# Side-chain swaps in a nanobody against an AlpA family regulator

The starting design is a nanobody that sits with its CDR2 and CDR3 loops against an AlpA family transcriptional regulator from *Escherichia*. Every structure and binding outcome described here is computed rather than measured.

Target sequence: MQLLNQGKRLIRLPEVMLLTGRCRASIYKDINANVFPKPIKTGPRSVAWVEGEISDWIDNKIKERKV

Starting nanobody: EVQLVESGGGLVQAGDSLRLSCTASGRTVSSLTVAWFRQAPGKEREFVSVIASLLGLTDYADSVRGRFSISADSAKNTVYLQMNSLKPEDTAVYYCAVTSDHEIEEILENPEDFHWGQGTQVTVSS

Co-folded model of the target and the binder:
Amino acid sequence: MQLLNQGKRLIRLPEVMLLTGRCRASIYKDINANVFPKPIKTGPRSVAWVEGEISDWIDNKIKERKV
Amino acid sequence: EVQLVESGGGLVQAGDSLRLSCTASGRTVSSLTVAWFRQAPGKEREFVSVIASLLGLTDYADSVRGRFSISADSAKNTVYLQMNSLKPEDTAVYYCAVTSDHEIEEILENPEDFHWGQGTQVTVSS
Repeated sequence: MQLLNQGKRLIRLPEVMLLTGRCRASIYKDINANVFPKPIKTGPRSVAWVEGEISDWIDNKIKERKV
Repeated sequence: EVQLVESGGGLVQAGDSLRLSCTASGRTVSSLTVAWFRQAPGKEREFVSVIASLLGLTDYADSVRGRFSISADSAKNTVYLQMNSLKPEDTAVYYCAVTSDHEIEEILENPEDFHWGQGTQVTVSS
């Protein structure tokens, strides 16, 4: 129930890597190929990802599974 | 393997503008973090500006903020440093440097991890 999650969490690259099981290079490659969520700017030299978008990406990968 | 060609340096007077170019081959600048550093005679090499196009990040040293502007042209695979309102203190050899990592804070603390250009001289007379 979304009421719930009371908004969006921002997560940094280490947690993105942990949640997705992907290494840094693979994440940047997939952002460049427009097949992974782009981060948002959080400061002059920093970005973060919206956790819900990472979760949605994982859900889509689960749906694509051929078992 | 990446190759870098820097150009655009020269001798100018205070208040003038110059545009430096750093053209890459072997890799696309959109997939790289590209930084400009400079080194004045007898001084340590210092950070000037950085662009990480993939993440939409640009930053500048405080000494050049508001006067210098960094940009990328993906069609020409070139990063530019537009230098306006030049001062004698801006006199230095300017170096283009590239890396495939995009964690800017970490990258700038480890300059040995960059691939460096040969540098181009900028001289600003008073």

Residues are numbered sequentially along each chain. In CDR2, L54 lies against the target's helical Y28, I31 and N32, L55 touches target Y28, P39 and V47, and L57 rests on target K41, R45, S46 and V47. Binder D59 and E105 form salt bridges with target R45, as D101 and E106 do with target R24. This design is the first baseline, the running best against which each trial is compared.

## Trial 1: L57H and T58Y

Together, L57H and T58Y are predicted to impair binding severely. L57 packs on the target's K41–V47 segment, whereas T58 only grazes target P44. The variant has no reliable pose, so a poor fit of polar histidine is only an inference.

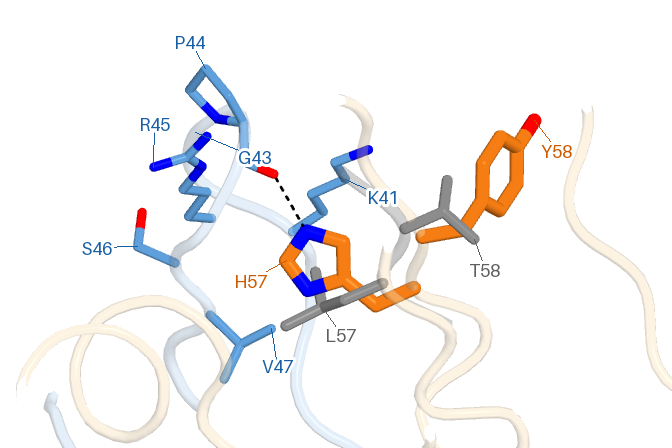
L57H and T58Y near target K41, P44 and V47, with old side chains gray, new ones orange and target residues blue. These views use one predicted model apiece and draw its polar contacts as dashes; the text follows the consensus of the predictions, so the two can differ.

## Trial 2: L55N and L57R

With L55N and L57R, predicted binding is greatly impaired. Both leucines cover target V47 in the baseline. The variant cannot be placed with confidence, but an amide and a charged group plausibly suit that nonpolar surface poorly.

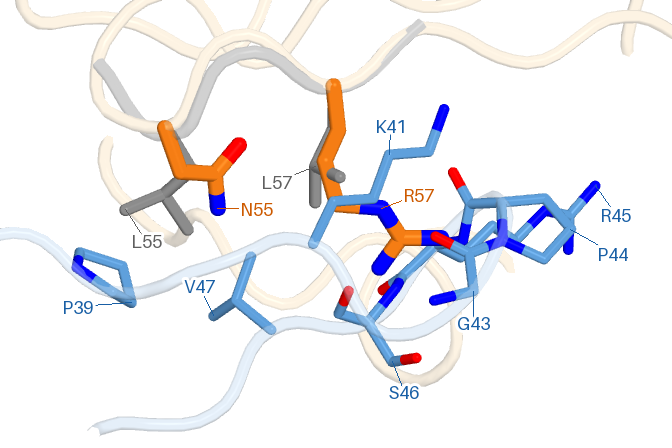
L55N and L57R laid onto the baseline pose, near target P39, K41 and V47.

## Trial 3: L55Q, D59E, I104Q and E106L

The swaps L55Q, D59E, I104Q and E106L are predicted to impair binding sharply. They make two packing residues polar, lengthen an acid paired with target R45 and remove one paired with target R24. No dependable pose shows which matters most.

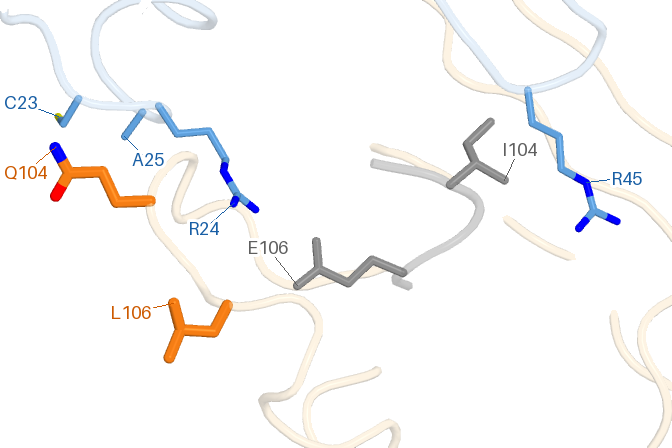
E106L and I104Q laid onto the baseline pose, near target R24 and R45.

## Trial 4: L54I and L57Y

Combining L54I with L57Y strongly impairs predicted binding. Isoleucine moves a branch point beside the target helix, and tyrosine adds bulk near target V47. Shape may matter at either site, though the resulting pose is uncertain.

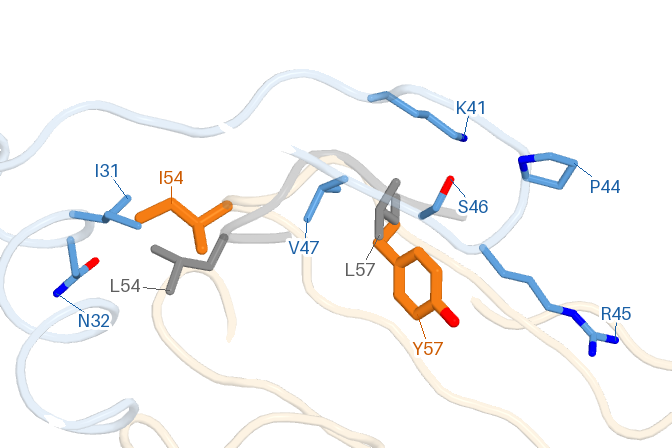
L54I and L57Y with target I31, N32, K41 and V47.

## Trial 5: L55F and E109K

Together, L55F and E109K are predicted to improve binding, and both enter the baseline. F55 keeps leucine's contacts with target Y28, P39 and V47 and also reaches W49, suggesting that the ring fills this hydrophobic patch better. K109 makes no lasting contact, though its contribution is not isolated. Elsewhere, binder D101 replaces E103 in hydrogen bonding to target Y28, and E106 loses its salt bridge to target R24.

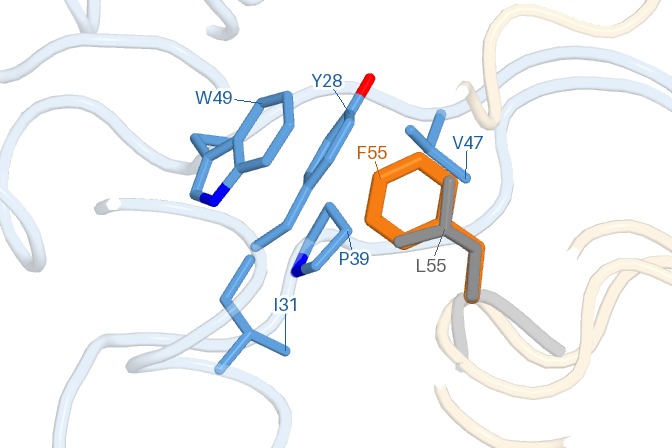
L55F among target Y28, I31, P39, V47 and W49.

## Trial 6: L54I, L57I, D59T and L108I

Introducing L54I, L57I, D59T and L108I is predicted to impair binding severely. Two packing leucines change shape, the D59 charge facing target R45 disappears, and a marginal contact at binder position 108 is altered. Without a trustworthy pose, the cause remains open.

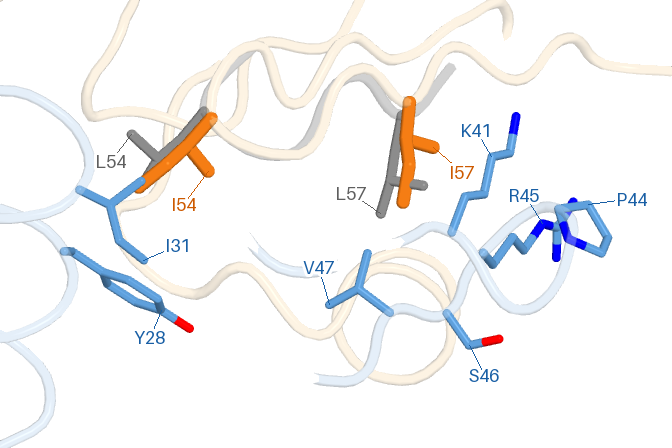
L54I and L57I beside target Y28, I31, K41 and V47.

## Trial 7: S31E, T58A, D101N and H102M

With S31E, T58A, D101N and H102M, predicted binding improves, and all four carry forward. Binder E31 gains a hydrogen bond to target N32, while A58 still only brushes target P44. N101 packs against target R24, giving up aspartate's salt bridge and its hydrogen bond to target Y28. M102 retains packing on Y28 and adds a backbone hydrogen bond to it, and F55 now reaches target I31. Broader coverage of the helix may outweigh the lost charge pair, but no single swap can be credited.

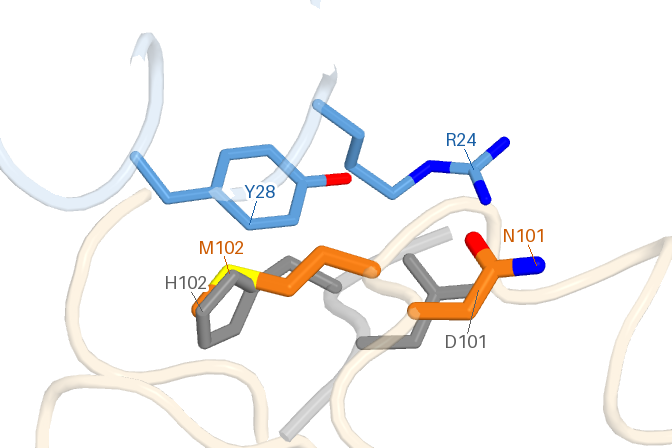
D101N and H102M with target R24 and Y28.

## Trial 8: S30N and F55L

The pair S30N and F55L is predicted to impair binding. Binder position 30 skims target N32 either way. Leucine keeps target P39 and V47 but loses Y28, I31 and W49, which points to the missing ring as the likelier cause.

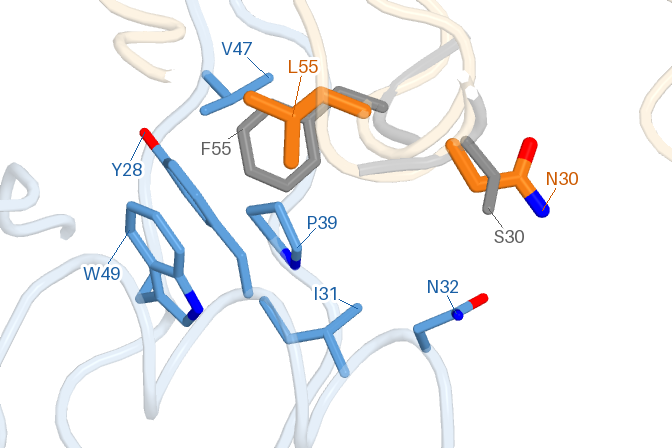
F55L and S30N near target Y28, I31, N32 and W49.

## Trial 9: E31T and E105L

Making E31T and E105L greatly impairs predicted binding. T31 touches target N32 without the hydrogen bond, and L105 touches target R45 without the salt bridge. Packing alone appears a poor substitute at one or both of these polar sites.

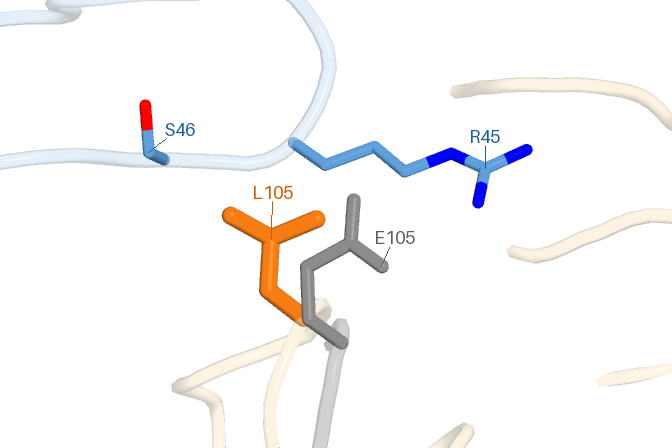
E105L beside target R45 and S46.

## Trial 10: V29I and T99H

The swaps V29I and T99H are predicted to improve binding and join the baseline. Neither position contacts the target consistently, before or after. However, target R24 gains a hydrogen bond from N101 and a salt bridge from E103, so the effect may be indirect, through the positioning of CDR3.

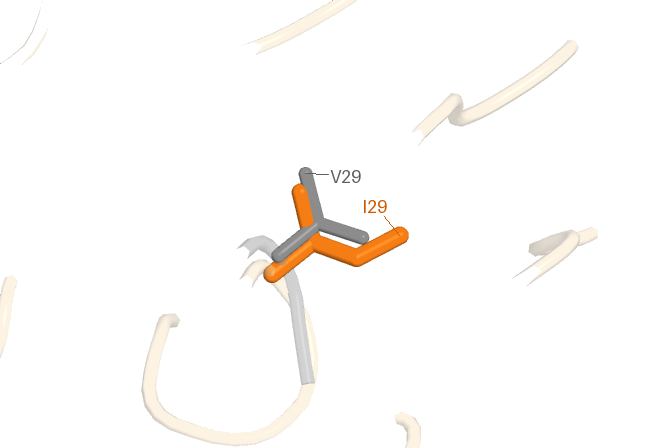
V29I, with no target residue near enough to draw.

## Trial 11: F55W and G56S

Combining F55W with G56S is predicted to impair binding strongly. W55 touches the same target residues as phenylalanine, S56 keeps the backbone hydrogen bond to target K41, and binder L108 gains packing on target R45. These contacts do not explain the loss.

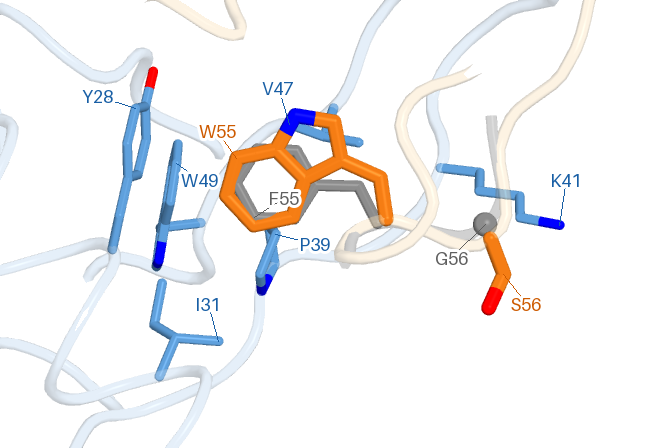
F55W and G56S with target Y28, K41, V47 and W49.

## Trial 12: E103D and E105Q

With E103D and E105Q, predicted binding is impaired. The shorter D103 leaves target L13 and R24 and pairs with target R12 instead. Q105 barely reaches target R45, against which E105 packs in this baseline. Length at 103 and charge at 105 may both count.

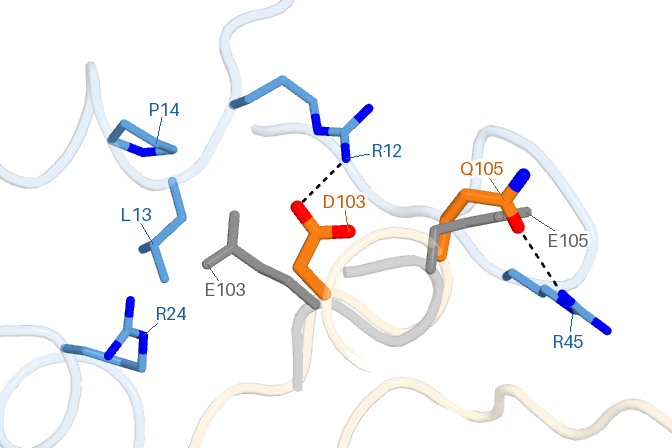
E103D and E105Q near target R12, L13, R24 and R45.

## Trial 13: L32F, F55L, A58E and M102G

Together, L32F, F55L, A58E and M102G are predicted to impair binding severely. L55 retains only target Y28 and P39, and G102 loses methionine's packing and backbone bond at Y28. Binder positions 32 and 58 remain peripheral. G56 also loses its bond to target K41, L54 leaves Y28, and N101 rearranges its contacts. The smaller side chains probably leave the interface underfilled.

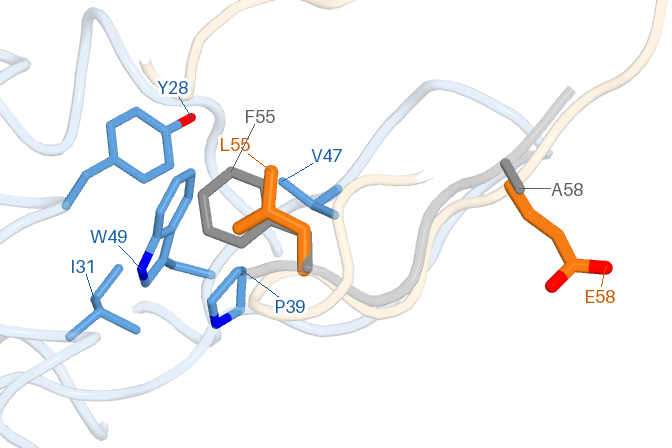
F55L and A58E with target Y28, P39, V47 and W49.

## Trial 14: A58Y and I104Y

Introducing A58Y and I104Y sharply impairs predicted binding. Y58 finds no stable partner, and Y104 exchanges packing on target R45 for a glancing touch on P44. Contacts of F55 with target I31, L57 with target S46 and the N101 hydrogen bond to target R24 disappear. Despite new contacts from binder E31 and E103, the added bulk seems to shift the fit unfavorably.

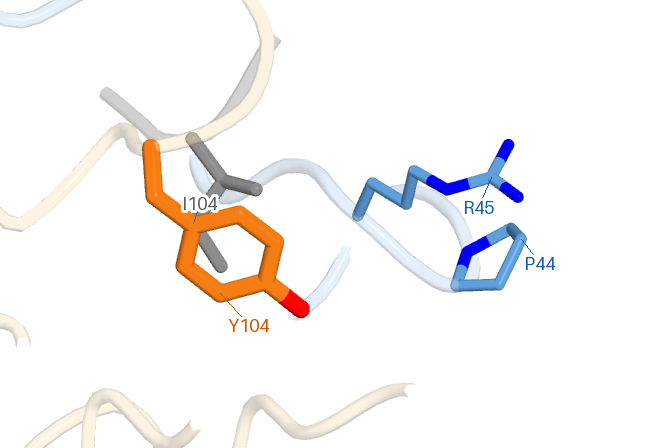
I104Y beside target P44 and R45.

## Trial 15: L57H and E103H

The pair L57H and E103H is predicted to impair binding greatly. It replaces both the leucine on the target's K41–V47 segment and the acid paired with target R24. No convincing pose emerges, and either loss could be responsible.

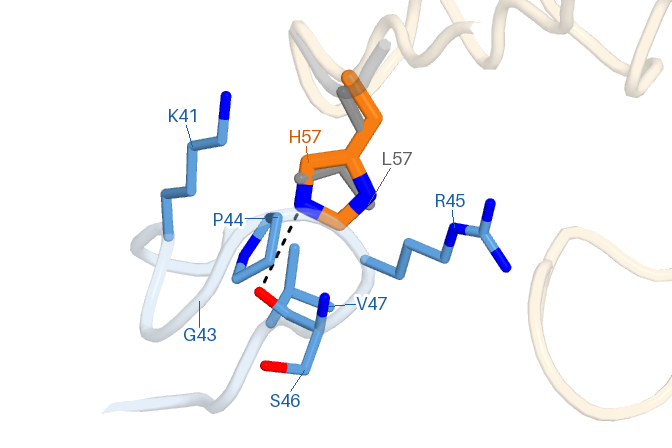
L57H near target K41, R45, S46 and V47.

## Trial 16: F55Y and M102W

With F55Y and M102W, predicted binding is heavily impaired. Both original residues lie against target Y28. A hydroxyl in the hydrophobic patch or a bulky indole beside it may fit poorly, but the pose is too uncertain to tell.

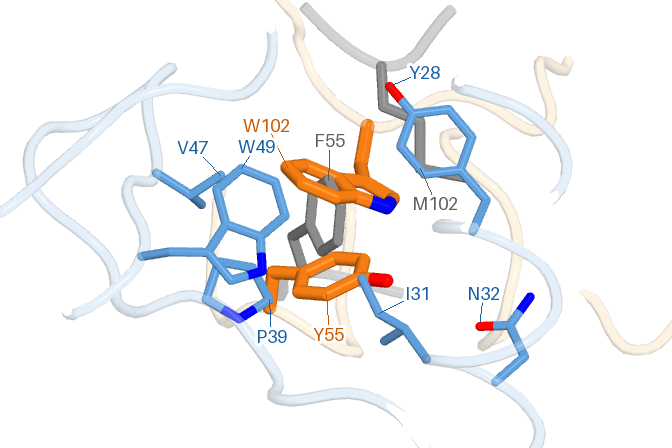
F55Y and M102W with target Y28, I31, P39 and W49.

## The final design

The best design is that of trial 10, carrying V29I, S31E, L55F, T58A, T99H, D101N, H102M and E109K. It is predicted to bind far better than the start, with moderate confidence in the modelled interface.

Final nanobody: EVQLVESGGGLVQAGDSLRLSCTASGRTISELTVAWFRQAPGKEREFVSVIASLFGLADYADSVRGRFSISADSAKNTVYLQMNSLKPEDTAVYYCAVHSNMEIEEILKNPEDFHWGQGTQVTVSS

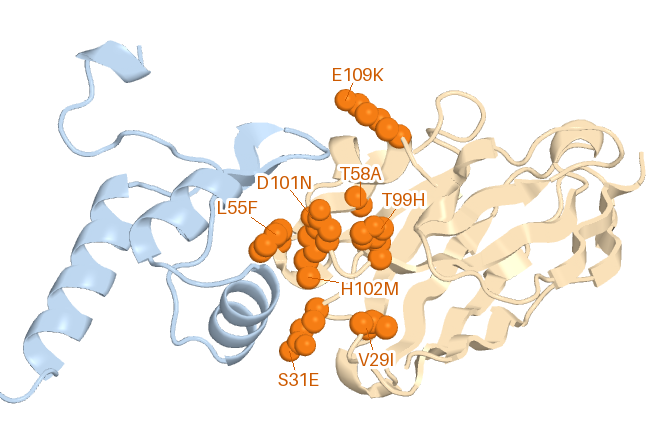
The final complex, with the target pale blue, the binder pale orange and side chains that differ from the start as orange spheres.

## What this target wants from a binder

The predictions favor a hydrophobic CDR2: phenylalanine at 55 against target Y28, I31, P39, V47 and W49, flanked by leucines at 54 and 57, with G56 making a backbone bond to target K41. From CDR3, methionine at 102 helps cover Y28.

Around this core, they favor polar partners. Binder S30 and E31 hydrogen bond to target N32, while N101 and a long acidic side chain at 103 engage target R24. Target R45 takes a salt bridge from D59 and packing from I104 and E105.

Because swaps always come in groups, lessons about single positions are inferences. Every variant that replaces L57 or puts asparagine, glutamine or tyrosine at 55 lacks a reliable pose. The predictions also disfavor combinations that shrink or enlarge F55, put isoleucine at 54, place tyrosines at 58 and 104, or remove the acids facing the target's arginines.